The target was the bacterial small ribosomal subunit protein uS5.

Target sequence: MITKNSKNLKTEKELKKDKTEEGYVEIEQEQELENAITVTVNRVSKVVKGGKRLSFNALVVVGNGNGSVGAALGKANEVQDAITKATSAARKSMINFPIHNGTIPHEIEGKFGSGHVWMKPAVEGTGLISGGGMRAVLEAAGIRNILTKNLGSRNPFNSVYATLEALKKLKNKDEVMDMRK

Starting minibinder sequence: NFLDKLSESKRKMFRFLLEQSLEQVDDDDEELFEDIQDRLEMLKDDPDVEEMKEYVGKMKSREDVFDAVEELQ

Predicted complex (target, then binder):
């Protein structure tokens, strides 16, 4: 499903159509906005028969600004193609988590590879206290107030996915009570 | 078995990289293995990555990649 940026998370397709008359867009009403953030692009050269070959790896985070977020790596011979592949793959791997008043419901940690992140709810006005790949995930997910700490690898791939692992484990009050029973 | 010795977080990472390569490389098994190696090289700051690259280097076909994904679950 393709969505356009808008002020209303559920009903902003008409603004996108007005701004993108050069293309046909079939977007149902009340589509949530999707936002894509390119976290990093790495150039890779390989020695092949006849010289060097250049390729690019792109890490992209996509989110709807309302508790849904995903990320993926893409590889291609050109930067834009790598980003396009990564964006498409990220949309296929989106997760959902509870978001309350612009923050998360409880403290949590996440691990992925050598990545290890910690995050804690924060009151309105605190801001998004996070950096690097963690910030990209939290921003795309629509979190406005949070405290975070990177406890492991600073490699953006590991930190992005460690953040996603933490978000997957978030529970609201009803879910926590069910788990304890 | 090397895969059994990986932490849960590293098993998830390795499985994820294999799955992404399988999704993005359709044809040539050699291209598939090269894509997996490229993804692992991006993460070489992880001490287990060199062993992961060696493990992939022993693979002979796309079926070996599917088998590894299943074992890493």
């Amino acid at each position: 499903m393709i969505t356009k940026n808008s002020k209303n998370l559920k009903t902003e397709k008409e603004l996108k159509k007005d701004k993108t008359e050069e293309g046909y867009v079939e977007i149902e009403q009340e589509q949530e906005l999707e936002n894509a953030i390119t976290v990093t692009v790495n150039r890779v050269s390989k020695v092949v028969k006849g010289g060097k070959r250049l390729s690019f790896n792109a890490l992209v985070v996509v989110g709807n600004g309302n508790g849904s977020v995903g990320a993926a790596l893409g590889k291609a011979n050109e930067v834009q193609d790598a980003i396009t592949k990564a964006t498409s793959a990220a949309r296929k791997s989106m997760i959902n988590f509870p978001i309350h008043n612009g923050t998360i419901p409880h403290e949590i940690e996440g691990k992925f590879g050598s990545g290890h992140v910690w995050m804690k709810p924060a009151v309105e006005g605190t801001g998004l206290i996070s950096g690097g790949g963690m910030r990209a995930v939290l921003e795309a997910a629509g979190i406005r107030n949070i405290l975070t700490k990177n406890l492991g690898s600073r490699n953006p791939f590991n930190s992005v996915y460690a953040t996603l692992e933490a978000l997957k484990k978030l529970k609201n009050k009803d879910e926590v009570m069910d788990m304890r029973k | 078995n090397f895969l059994d010795k990986l932490s849960e977080s590293k098993r998830k990472m390795f499985r994820f990289l294999l799955e992404q390569s399988l999704e993005q490389v359709d044809d040539d098994d050699e291209e598939l293995f090269e894509d997996i190696q490229d993804r692992l090289e991006m993460l070489k700051d992880d001490p287990d990555v060199e062993e992961m690259k060696e493990y992939v280097g022993k693979m002979k076909s796309r079926e070996d990649v599917f088998d590894a994904v299943e074992e890493l679950q």

All structures and binding effects described here were computed rather than measured.

## Mutant 1: S9P and Q24N

In binder helix 1, S9 lay against target K111 and F112 and hydrogen-bonded to G113, while Q24 bonded to the backbone of target L73. The sequence containing S9P and Q24N was predicted to bind more tightly and became the baseline. P9 kept the backbone-to-backbone bond and added packing against G113, whereas N24 only grazed the target. Proline may have fitted this target loop better, but neither replacement was tested alone.

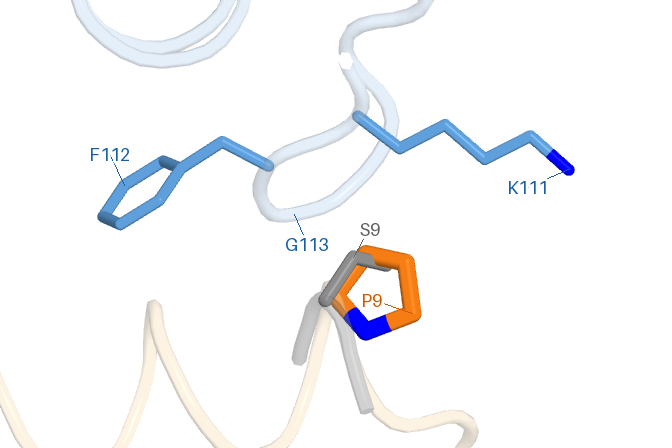
S9P beside target K111, F112 and G113, with the old side chain gray, the new one orange and target residues blue. Dashes in these pictures mark polar contacts in a single prediction; some don't hold up in repeat predictions, and the text doesn't count them.

## Mutant 2: F16I

Binder F16, in helix 1, rested on the target's aromatic F112, F157 and Y161. With F16I in place, modelled binding was about as good as that of the baseline, which was retained. Isoleucine lost F157 but still reached F112 and Y161, suggesting that a ring was dispensable here.

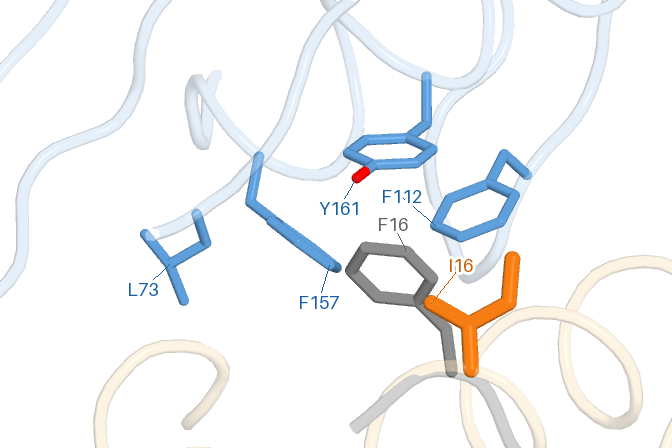
F16I among target L73, F112, F157 and Y161.

## Mutant 3: L43A

L43, in binder helix 2, leaned on target F157. Carrying L43A, the binder was predicted to attach more firmly, and the replacement was kept. Alanine made only glancing contact, while binder M13 gained packing against F157. The smaller side chain may have let its neighbors settle around that ring.

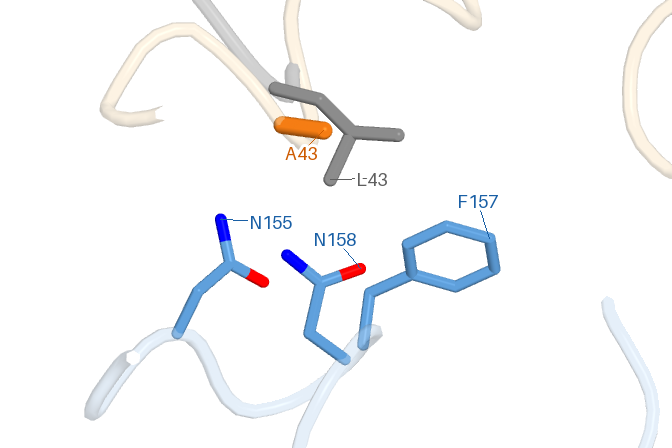
L43A near target N155, F157 and N158.

## Mutant 4: F16V

Valine replaced binder F16, which still bridged target F112, F157 and Y161. So edited, the binder was expected to bind less strongly, and the baseline stood. Of those partners, V16 kept only F112. Valine was probably too short to reach Y161 as isoleucine had, and a new hydrogen bond from binder Q20 to that tyrosine apparently did not compensate.

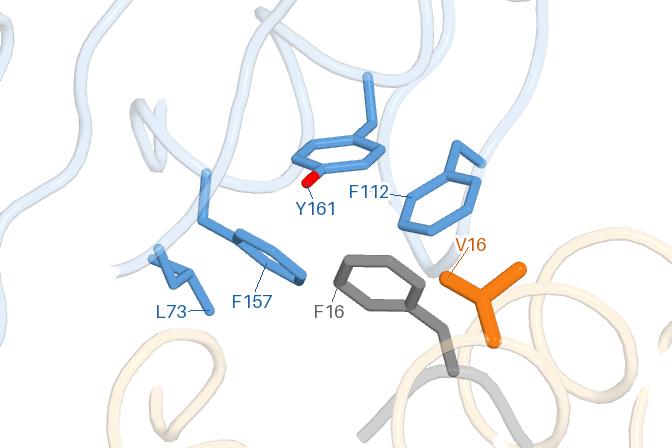
F16V with target L73, F112, F157 and Y161.

## Mutant 5: F16E and L17H

Binder F16 lay on the target's aromatic patch, and its neighbor L17 touched target F157. Relative to the baseline, F16E with L17H greatly weakened the predicted association. E16 still met F112 and Y161, and H17 met F157, though binder M13 lost that ring. Burying polar groups on an oily surface was probably costly, but the share of each replacement was unresolved.

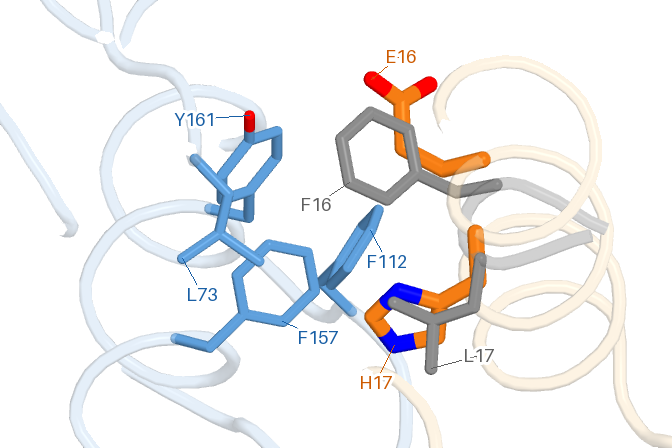
F16E and L17H facing target L73, F112, F157 and Y161.

## Mutant 6: K12R and F16V

In binder helix 1, K12 touched target F112 and formed a salt bridge with E165, while F16 covered the aromatic patch. The sequence containing K12R and F16V was computed to bind far more loosely than the baseline. R12 preserved the lysine's contacts and added a hydrogen bond to the backbone of target K111, while V16 again reached only F112. Since F16V alone had cost less, arginine seemed to add a penalty that its contacts did not explain.

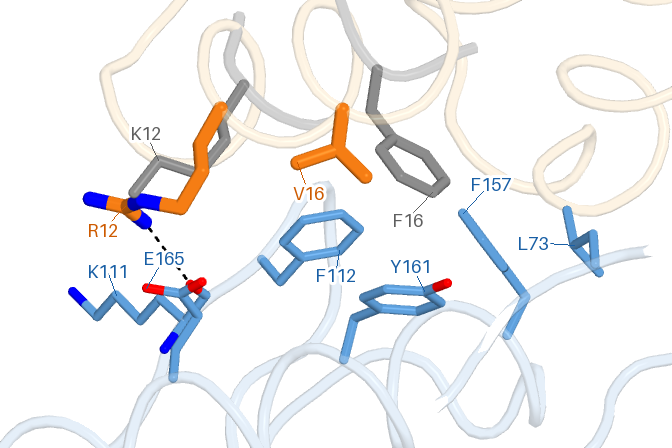
K12R and F16V near target K111, F112, F157, Y161 and E165.

## Mutant 7: L17I and F66E

Binder L17 pressed against target F157, whereas F66, in helix 4, had no lasting contact with the target. With L17I and F66E in place, the target was predicted to be engaged about as well as by the baseline, and neither was adopted. I17 maintained the F157 contact and E66 stayed out of the interface, suggesting that another aliphatic side chain could serve at position 17.

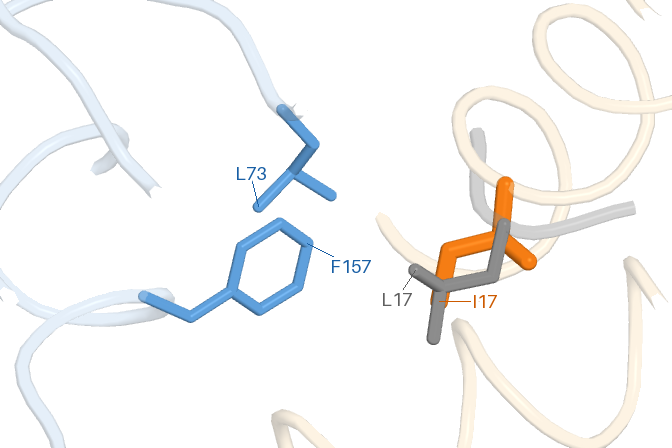
L17I beside target L73 and F157.

## Mutant 8: D38N and M42R

In binder helix 2, D38 touched target V44 and formed salt bridges with K46 and K75. Binder M42 lay on target L73 and F157, and its backbone bonded to N155. Carrying D38N and M42R, the binder was expected to attach far less firmly than the baseline. The complex could not be modelled reliably, leaving the new contacts unknown. Lost charge pairing, a cation on nonpolar surface, or both could have been responsible.

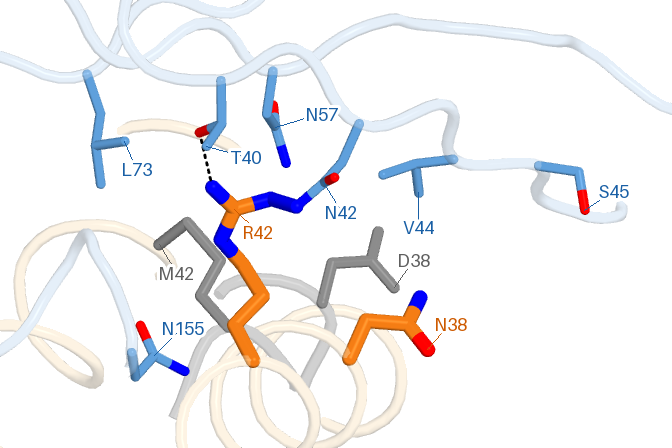
D38N and M42R with target residues including V44, N57, L73 and N155.

## Mutant 9: K10S

K10, in binder helix 1, ran against target G113. Edited by K10S, the binder was predicted to bind much less strongly than the baseline. Serine scarcely reached G113, and binder D46 shifted its hydrogen bond to the backbone of target S114. Lysine's long chain may have helped cover this loop, although such modest changes did not fully explain so large a loss.

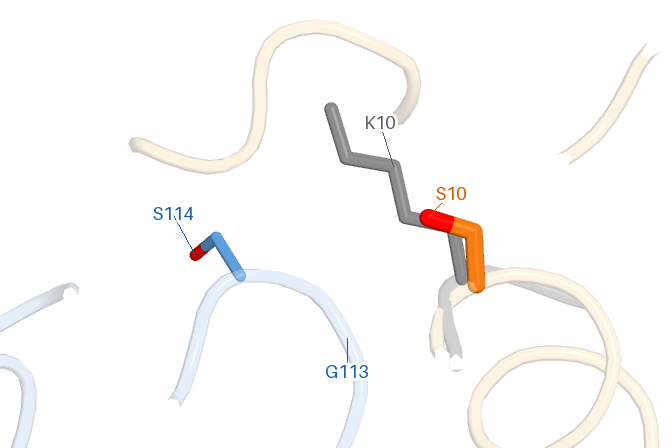
K10S beside target G113 and S114.

## Mutant 10: L17K

Lysine replaced binder L17, a nonpolar partner of target F157. Relative to the baseline, L17K sharply weakened the computed association. K17 found no stable partner on the target, and binder M13 and F16 also lost contact with F157. A charge here appeared to disrupt the surrounding hydrophobic cluster, which isoleucine had preserved.

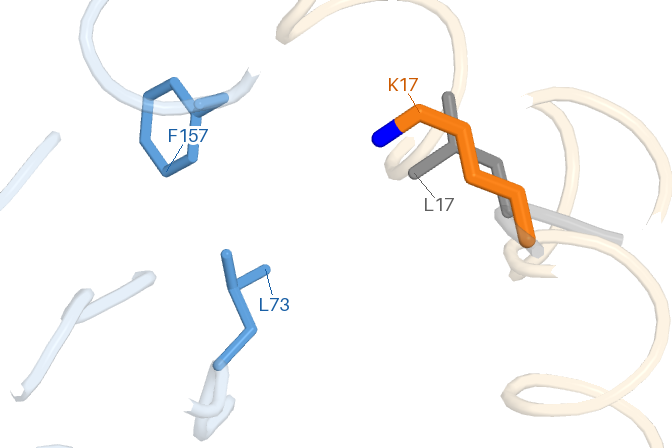
L17K near target L73 and F157.

## Mutant 11: F16W

Tryptophan took the place of binder F16 against target F112, F157 and Y161. The sequence containing F16W was predicted to bind far more loosely than the baseline. W16 retained all those partners and added target L73, so its contacts did not account for the result. The larger ring may have strained the fit.

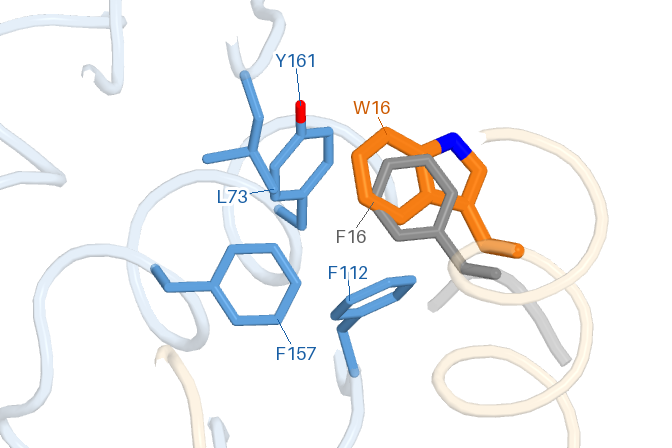
F16W among target L73, F112, F157 and Y161.

## Mutant 12: P9V and F16V

Binder P9 touched target K111 and F112 and shared a backbone hydrogen bond with G113, while F16 spanned the aromatic patch. With P9V and F16V in place, modelled engagement was much worse than for the baseline. V9 stayed in contact but lost the hydrogen bond, and V16 held only F112. The loss exceeded that of F16V alone, perhaps because valine, unlike serine or proline, misaligned the backbone at position 9.

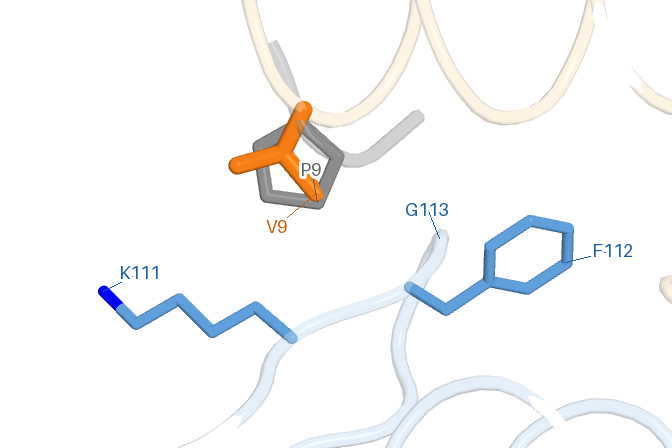
P9V beside target K111, F112 and G113.

## Mutant 13: M13Y and A43L

M13, in binder helix 1, nestled among target F112, G113 and F157, while binder A43 only skimmed N155, F157 and N158. Carrying M13Y and A43L, the binder was predicted to attach far less firmly than the baseline. No dependable bound arrangement emerged. Leucine had already been less favorable at position 43, and tyrosine may have added crowding, though its effect was not isolated.

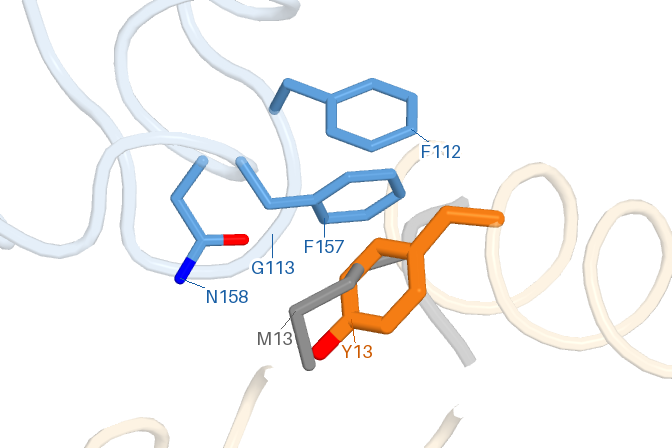
M13Y with target F112, G113, F157 and N158.

## Mutant 14: M13A and E34I

Binder M13 contacted target F112, G113 and F157, and E34, in helix 2, formed a salt bridge with target K46. Edited by M13A and E34I, the binder was expected to bind much less strongly than the baseline. A13 reached only F112, and I34 made no persistent contact. Either the diminished packing or the missing ion pair could have contributed.

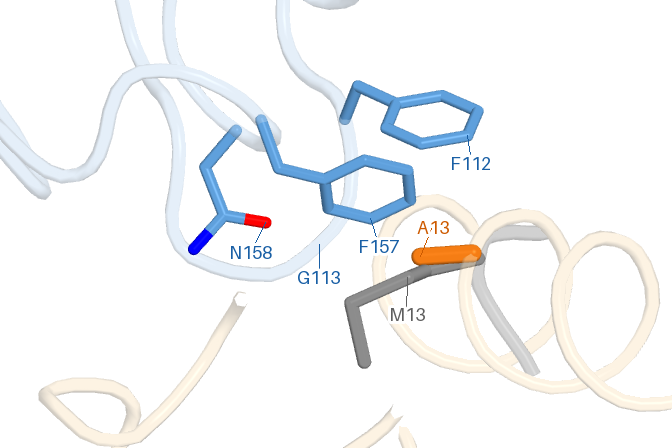
M13A near target F112, G113, F157 and N158.

## Mutant 15: R39F

R39, in binder helix 2, merely brushed target L73 and K75. Relative to the baseline, R39F greatly strengthened the predicted association and was kept. F39 settled against target N57 and L73, although the salt bridge from binder E34 and the backbone bond from binder M42 were lost. The ring probably buried more nonpolar surface, and removing a positive charge near K75 may also have helped.

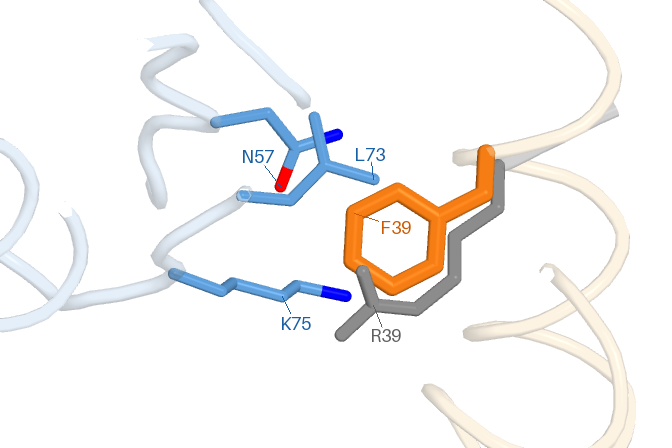
R39F beside target N57, L73 and K75.

## The resulting design

The best design overall carried S9P, Q24N, R39F and L43A, and was predicted to bind far more tightly than the starting binder.

Final sequence: NFLDKLSEPKRKMFRFLLEQSLENVDDDDEELFEDIQDFLEMAKDDPDVEEMKEYVGKMKSREDVFDAVEELQ

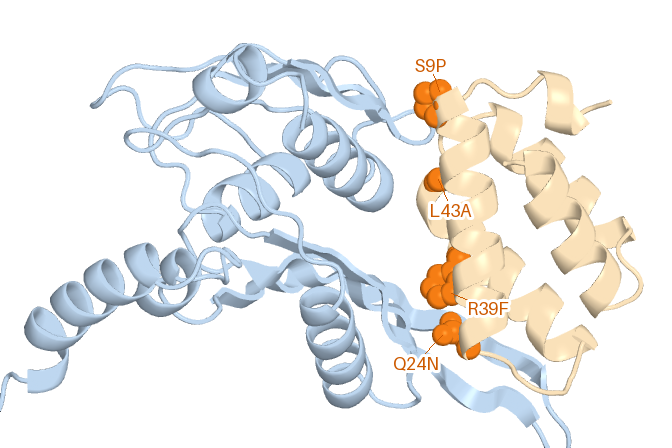
The whole final complex, with the target pale blue, the binder pale orange and side chains that differ from the start as orange spheres.

The predictions favored a closely fitted hydrophobic face, formed by binder M13, F16, L17, F39 and M42, over target L73, F112, F157 and Y161. Position 16 suited phenylalanine or isoleucine, position 17 leucine or isoleucine, position 39 an aromatic ring, and position 43 alanine over leucine. Methionine remained at 13 and 42, although alternatives were tested only in pairs.

Around this face, the favored binder held target G113 through the backbone of P9 and the long side chain of K10. Binder K12 paired with target E165, acidic E31, D35 and D38 met target K46 or K75, and loop residues D45 and D46 hydrogen-bonded to target S153, N155 or S114, though none of these salt bridges or loop contacts was tested in isolation.

The predictions disfavored valine or tryptophan at 16, serine at 10, and charge within the hydrophobic face, most clearly at 17. They rewarded side chains of matching size and polarity more consistently than side chains that simply touched more of the target.